Biochemist: The target is a fibronectin type III-like domain-containing protein from Oenococcus oeni, possibly just one domain of it, and the binder is a nanobody.

Target sequence: VGYRYYDKKKQEVLFPFGHGLSYTTFEYRKLELLKSDHEVTVSFEIKNTGSVAGKETAQIYLSNQTSEIEKPLKELKGFAKVSLNPGQTKQVKIVLDKRSFSWYNPETDKWQVDNGSYQIQLAASSRDIRLTKNLLIDWSENKVQALSPDSYLSDILKEQAFKAPLKESGLDKLLEQLAGDENNQAILTNMPLRALMMMGVSNHQIQQFIKLANQS

Starting design: EVQLLESGGGLVQPGGSLRLSCAASGRTDSLDSMGWFRQAPGKGREFVATILLDDDDTYYGDSVKGRFTISRDNSKNTAYLQMNSLRAEDTAVYYCAASDIVTNRPGLEYLYQYWGQGTQVTVSS

Here is the predicted structure of the unmutated complex.
Amino acid sequence: VGYRYYDKKKQEVLFPFGHGLSYTTFEYRKLELLKSDHEVTVSFEIKNTGSVAGKETAQIYLSNQTSEIEKPLKELKGFAKVSLNPGQTKQVKIVLDKRSFSWYNPETDKWQVDNGSYQIQLAASSRDIRLTKNLLIDWSENKVQALSPDSYLSDILKEQAFKAPLKESGLDKLLEQLAGDENNQAILTNMPLRALMMMGVSNHQIQQFIKLANQS
Amino acid sequence: EVQLLESGGGLVQPGGSLRLSCAASGRTDSLDSMGWFRQAPGKGREFVATILLDDDDTYYGDSVKGRFTISRDNSKNTAYLQMNSLRAEDTAVYYCAASDIVTNRPGLEYLYQYWGQGTQVTVSS
């Protein structure tokens, strides 16, 4: 009686995701991570250590451990279904893109990746973690666009990353004076970096700023 | 080691159909998927379709969904690509590909280890 009622509720998703009823056992090993500019590849092996064929849904959970926003809970970010005969080992690769590390920021109305430390958990179910690895995310989403002599001064002044290059090239005080005068606001919007030569700035000084700014 | 041999390419009019075949030989019991990619002149390789060999689940590129069907014959280690409602933009070299890696992203070219030589499909009036 209770078993039959339980089976009906089971069809309505009573079990956690990935909680299997397999008649065999699986071993996970050789967890490796490959990070690129836009994705992380999670590579590992699964072996059927039992005596009957079976299927396993390998799962990748992600926990952000250094975000300013409190996210102590793990989230399922990828999975792959694996069929294995007795004693068989298969290689598995689960690819996570940047969206796997993203959250919607309502303050900016944009999807945002939090740079920082993450734990990747390789699991058989939400409650059965088999292997873990830590991962540091620092993707180029914060990379400032490369500057040229045609870059606008207003765009340069918006970016905190350019303050040190401006100081080292000797341009910081001039630009602060220009930005501090509200009569210049319309001019700065349309004024390219090379136009500073009309104000006595050398081309060498401009090129040194560009070089310093594009190195970071 | 796995070897792939394509056949069935050719010239066809727009709106026509072709069926490509890819026969796998060698250590085929290690394969997890077989599929098709294509490369038009001057373009990169594009994912077309793949079939997972354990349960026959199928995946398609957006440009071919609803027009192309991938299938296989287990007894012959052969994958088929039925291409219907062909368009000029389907003109390409079609490559059979196979992988012994299980993945959640079967459309990613770099996850395939075995490749055929390619067969030309030309759609022209």
């Amino acid at each position: 009686v209770g078993y039959r009622y339980y089976d009906k509720k089971k069809q309505e998703v009573l079990f956690p995701f990935g909680h299997g009823l397999s008649y065999t056992t699986f071993e996970y090993r050789k967890l490796e991570l490959l990070k690129s500019d836009h994705e992380v590849t999670v590579s590992f092996e699964i072996k059927n250590t039992g005596s009957v064929a079976g299927k396993e849904t390998a799962q990748i959970y992600l926990s952000n451990q250094t975000s300013e926003i409190e996210k102590p809970l793990k989230e399922l970010k990828g999975f792959a279904k694996v069929s294995l005969n007795p004693g068989q080992t298969k290689q598995v690769k689960i690819v996570l893109d940047k969206r796997s590390f993203s959250w919607y920021n309502p303050e900016t109305d944009k999807w945002q990746v939090d740079n920082g430390s993450y734990q990747i958990q390789l699991a058989a179910s939400s409650r059965d973690i088999r292997l873990t690895k830590n991962l540091l995310i620092d993707w180029s989403e914060n990379k400032v666009q490369a500057l040229s002599p045609d870059s606008y001064l207003s765009d340069i002044l918006k970016e905190q990353a350019f303050k040190a290059p401006l100081k080292e090239s000797g341009l910081d005080k001039l630009l602060e004076q220009l930005a501090g005068d509200e009569n210049n606001q319309a001019i700065l919007t349309n004024m390219p970096l090379r136009a500073l030569m009309m104000m006595g700035v050398s081309n060498h000084q401009i090129q040194q700023f560009i070089k310093l700014a594009n190195q970071s | 080691e796995v070897q792939l041999l394509e056949s069935g390419g050719g010239l066809v009019q727009p709106g026509g159909s072709l069926r490509l075949s890819c026969a796998a030989s060698g250590r085929t019991d290690s394969l997890d998927s077989m599929g098709w990619f294509r490369q038009a002149p001057g373009k990169g390789r594009e994912f077309v379709a793949t079939i997972l060999l354990d349960d026959d689940d199928t995946y398609y590129g957006d440009s071919v969904k609803g027009r192309f069907t991938i299938s296989r014959d287990n007894s012959k280690n052969t994958a088929y690509l039925q291409m219907n409602s062909l368009r000029a933009e389907d003109t390409a070299v079609y490559y059979c590909a196979a992988s012994d890696i299980v993945t959640n992203r079967p459309g990613l070219e770099y996850l395939y280890q075995y490749w055929g030589q390619g067969t030309q499909v030309t759609v022209s009036s």

How does the nanobody sit?

Structural biologist: All the structures and outcomes here are computed, and none comes from an assay. Numbering runs sequentially along each chain, without an antibody scheme. The binder's CDR3 lies along a target strand, where Val102, Thr103 and Asn104 hydrogen-bond to the backbone of Gln91, Lys93 and Val95. The binder's Ile101, Arg105 and Leu108 rest against that strand's side chains, and its Tyr110 reaches the target's Glu39 and Thr41. Asp32 in CDR1 pairs with the target's Lys90, and Asp54 in CDR2 meets the target's Ser83. Each candidate is compared with the parent, the best design up to that point.

Biochemist: Would you expect D54E to help this binder engage the target?

Structural biologist: No, it is predicted to hinder engagement severely. The binder's Asp54 sits against the target's Ser83 and hydrogen-bonds to it, whereas the glutamate candidate has no reliable pose. The charge is the same, so the extra methylene may carry the carboxylate past its partner.

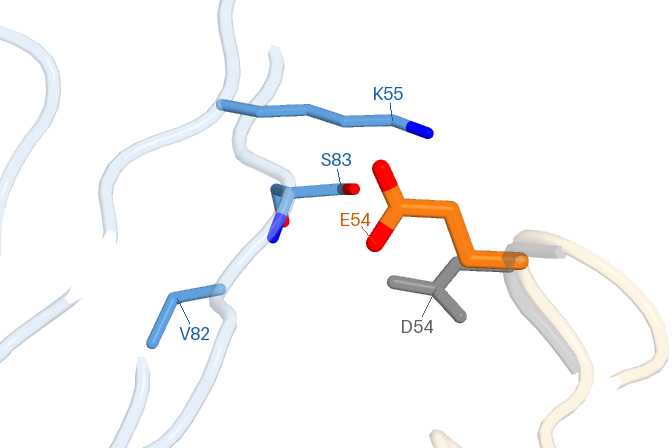
D54E laid onto the parent's pose near Lys55, Val82 and Ser83, with the old side chain gray, the new one orange and the target's residues blue. Throughout, dashed lines are the polar contacts of just the one model drawn; only those that persist from model to model count as bonds in the text.

Biochemist: Is N104G predicted to improve on the parent?

Structural biologist: No, it is a large step backward. Asn104 in CDR3 lies against the target's Ile94 and hydrogen-bonds to the backbone of Val95. With glycine, no dependable placement emerges. Removing the side chain probably costs those contacts and loosens the loop.

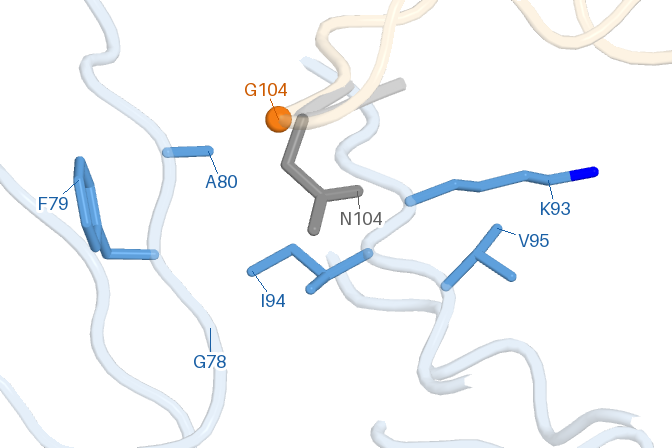
N104G beside the target's Phe79, Lys93, Ile94 and Val95.

Biochemist: What's the verdict on D29G?

Structural biologist: Neutral, with predicted binding about the same. Neither aspartate nor glycine at this CDR1 position keeps a steady contact with the target, which may explain the tolerance, although the pose shifts. The parent keeps Asp29.

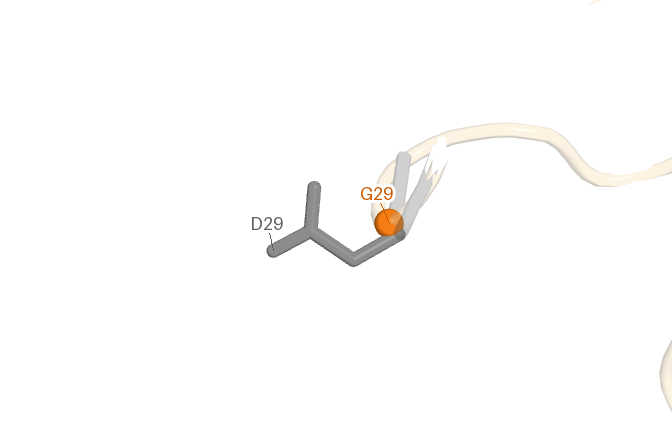
D29G with the parent laid onto the new pose and no target residue close enough to draw.

Biochemist: Does V102S leave binding intact?

Structural biologist: No, it impairs predicted binding. The binder's Val102 nestles against the target's Lys90 and Val92 while its backbone pairs with Gln91 and Lys93. The serine candidate sits differently, pairing with the backbone of the target's Lys81 instead. Valine is nonpolar and favors an extended strand, so it plausibly holds the original alignment better than a small polar residue.

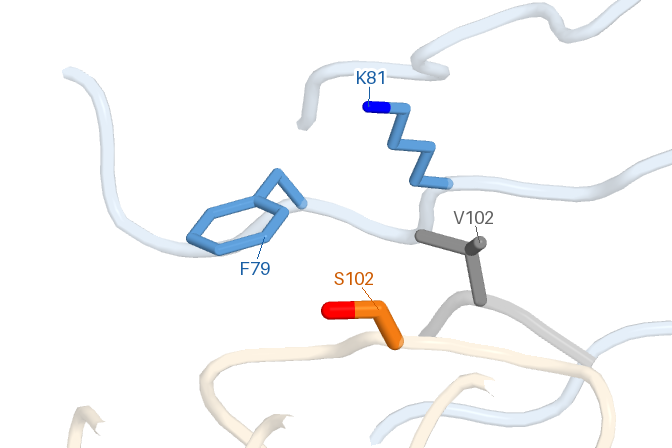
V102S near the target's Phe79 and Lys81, with the parent laid onto the new pose.

Biochemist: Should N104F help engagement?

Structural biologist: No, it should hinder it greatly. In place of Asn104's contacts with the target's Ile94 and Val95, there is no convincing pose at all. Since glycine also fares badly, the site seems to call for a modest polar side chain, and a phenyl ring may be too bulky.

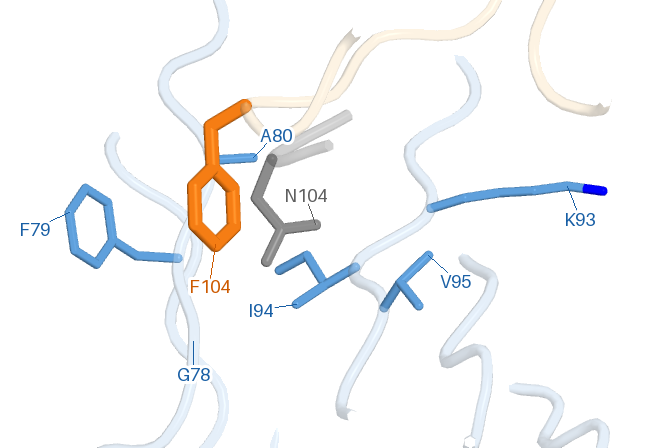
N104F laid onto the parent's pose, near the target's Phe79, Lys93, Ile94 and Val95.

Biochemist: Does L108F come out ahead of the parent?

Structural biologist: No, it is predicted to fall far behind. Leu108 in CDR3 makes a nonpolar contact with the target's Val95, and the phenylalanine candidate cannot be placed with confidence. Both residues are hydrophobic, so I suspect shape: a rigid, flat ring may not fit where a branched chain does.

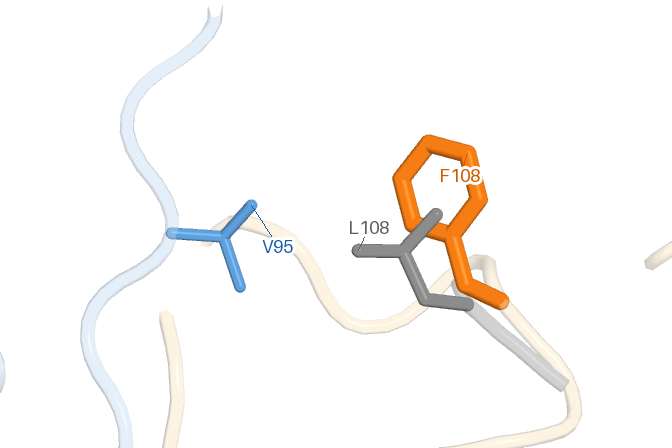
L108F laid onto the parent's pose beside the target's Val95.

Biochemist: What's the verdict on D32E?

Structural biologist: Unfavorable, with much weaker predicted binding. The binder's Asp32 lies against the target's Lys90 and forms a salt bridge with it. Glu32, in a different pose, forms salt bridges with the target's Lys55 and Lys81 and a hydrogen bond to Ser83. That looks attractive locally, but it apparently does not make up for leaving the original arrangement.

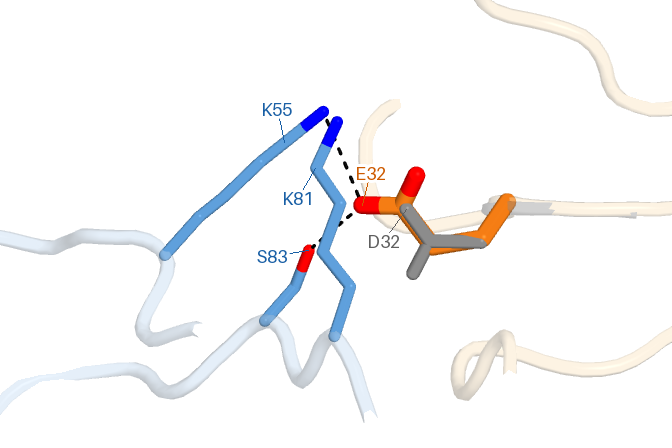
D32E with the target's Lys55, Lys81 and Ser83, and the parent laid onto the new pose.

Biochemist: Does binding survive V102F?

Structural biologist: No, the prediction is a severe loss. Valine's fit against the target's Lys90 and Val92, and its backbone pairing, give way to no settled pose. With the binder's backbone so close to the target strand, there is probably little room for a ring. Taken with serine, this suggests that both size and nonpolar character matter.

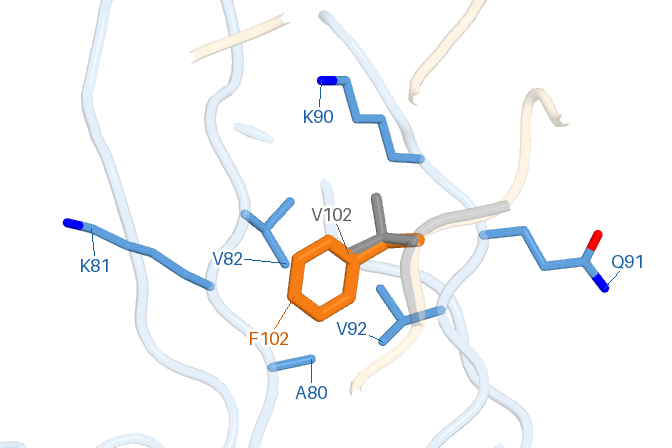
V102F laid onto the parent's pose, near the target's Val82, Lys90, Gln91 and Val92.

Biochemist: Would you expect Y110D to help?

Structural biologist: No, it should hinder engagement badly. Tyr110 in CDR3 hydrogen-bonds to the target's Glu39 and Thr41, while the aspartate candidate has no trustworthy pose. It loses the ring and brings a negative charge toward Glu39, and either could be responsible.

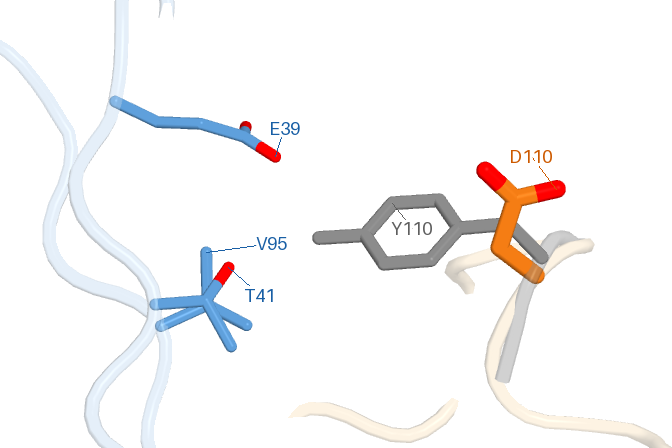
Y110D laid onto the parent's pose, near the target's Glu39, Thr41 and Val95.

Biochemist: Is Y110H predicted to be an improvement on the parent?

Structural biologist: Yes, an improvement, and it becomes the new parent. Histidine gives up tyrosine's hydrogen bonds to the target's Glu39 and Thr41 and makes no lasting contact of its own, so the contacts don't explain the gain. Those bonds are evidently dispensable, which makes charge or loss of the ring a likelier reason for aspartate's result.

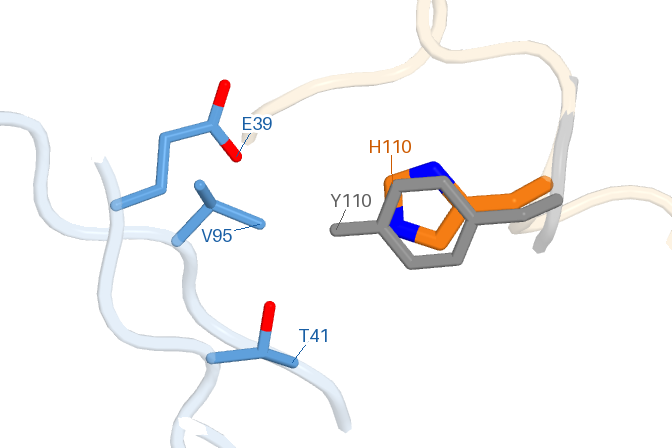
Y110H near the target's Glu39, Thr41 and Val95.

Biochemist: What's the verdict on D100S?

Structural biologist: Favorable: predicted binding improves, and Ser100 is carried forward with His110. Both aspartate and serine at this CDR3 position only graze the target's Gln91. However, the pose shifts, and the binder's Arg105 gains a salt bridge to the target's Glu39. The benefit seems indirect, perhaps because removing a charge lets the loop settle differently.

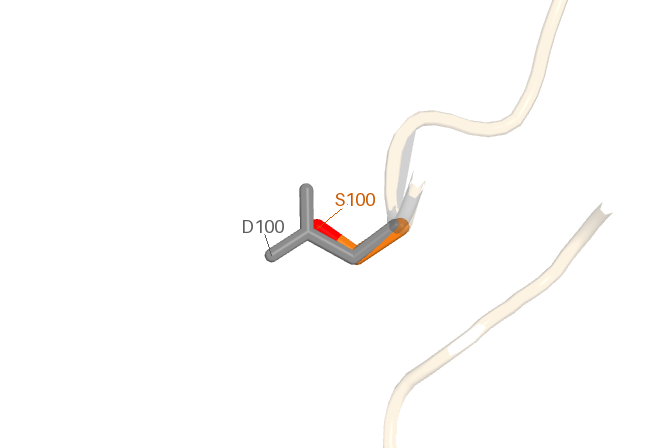
D100S, with no target residue near enough to be drawn.

Biochemist: Does V102E leave binding intact?

Structural biologist: No, it sharply impairs predicted binding. In the current parent, the binder's Val102 sits against the target's Val82 and Val92 and still pairs with the backbone of Gln91 and Lys93. As with serine, the glutamate candidate adopts another pose and pairs with the backbone of the target's Lys81. Burying a carboxylate against two valines would be costly, which fits the apparent need for a compact nonpolar residue.

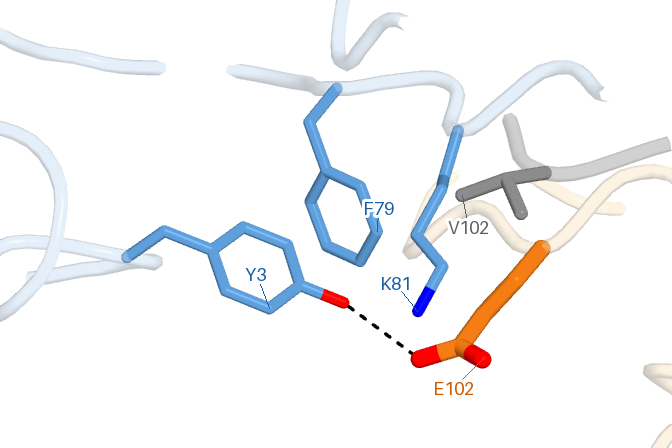
V102E near the target's Tyr3, Phe79 and Lys81, with the parent laid onto the new pose.

Biochemist: Would R105K help the binder engage?

Structural biologist: No, predicted engagement seems unaffected, so Arg105 stays. The binder's arginine lies across the target's Val95 and forms a salt bridge with Glu39. Lysine keeps the Val95 contact and pairs with the target's Asp97 instead. Each offers a long aliphatic stem and a positive tip, and either acidic partner appears to serve.

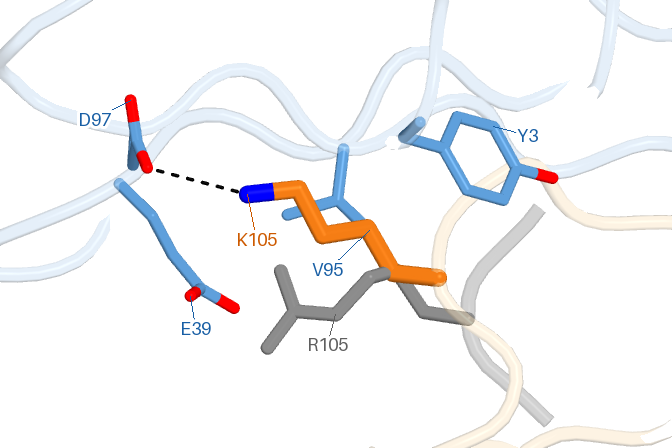
R105K among the target's Tyr3, Glu39, Val95 and Asp97.

Biochemist: Is I101K an improvement on the parent?

Structural biologist: No, it is a predicted step backward. The binder's Ile101 rests on the target's Gln91 and Lys93. Lysine keeps both contacts but puts its positive charge close to that of Lys93, and the binder's Arg105 loses its salt bridge to Glu39. Repulsion is a plausible cause.

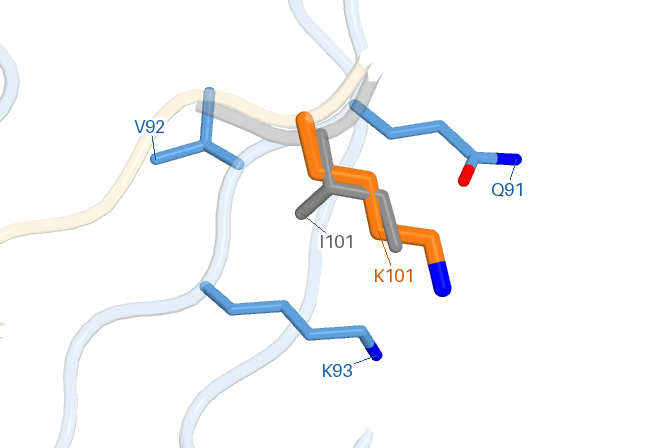
I101K beside the target's Gln91, Val92 and Lys93.

Biochemist: And the verdict on Y59M?

Structural biologist: Neutral, with predicted binding essentially unchanged, so Tyr59 stays. This CDR2 tyrosine touches the target's Val1 and hydrogen-bonds to its backbone, while methionine holds no steady contact. The pose shifts, and the bridge from the binder's Arg105 to the target's Glu39 disappears. Neither interaction looks essential, which cautions against crediting that bridge alone for the gain from D100S.

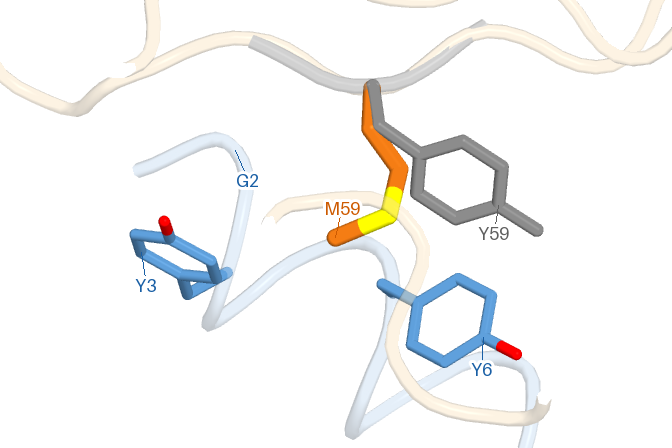
Y59M near the target's Gly2, Tyr3 and Tyr6, with the parent laid onto the new pose.

Biochemist: Which design is best overall?

Structural biologist: The one carrying Y110H and D100S. It is predicted to bind far better than the starting design, and its interface is modelled with confidence.

Final design: EVQLLESGGGLVQPGGSLRLSCAASGRTDSLDSMGWFRQAPGKGREFVATILLDDDDTYYGDSVKGRFTISRDNSKNTAYLQMNSLRAEDTAVYYCAASSIVTNRPGLEHLYQYWGQGTQVTVSS

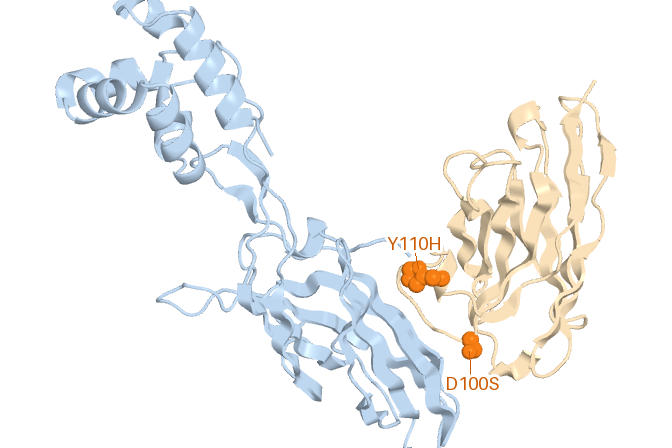
The whole final complex, with the target pale blue, the binder pale orange and the side chains that differ from the start as orange spheres.

Biochemist: So what does this target want from a binder?

Structural biologist: The predictions favor a CDR3 that runs along the target strand from Gln91 to Val95, hydrogen-bonding to its backbone through binder positions 102 to 104. They favor compact, nonpolar valine at 102 against the target's Val82 and Val92, asparagine at 104 against Ile94, and leucine at 108 against Val95. Isoleucine suits binder position 101, beside the target's Lys93, which the binder's Leu111 also touches. Position 105 takes either arginine or lysine, lying over the target's Val95 and reaching Glu39 or Asp97.

Outside CDR3, they favor aspartate at binder position 54, which in the final design meets the target's Lys55 and Ser83. Aspartate also beats glutamate at 32, though its starting bridge to the target's Lys90 is not among the final contacts. Positions 29 and 59 tolerate the substitutions tried. At the margins, serine at 100 and histidine at 110 are preferred despite making little or no contact.

In the binder, the predictions argue against phenylalanine at 102, 104 or 108, serine or glutamate at 102, glycine at 104, lengthening Asp32 or Asp54, a positive charge at 101 and a negative one at 110.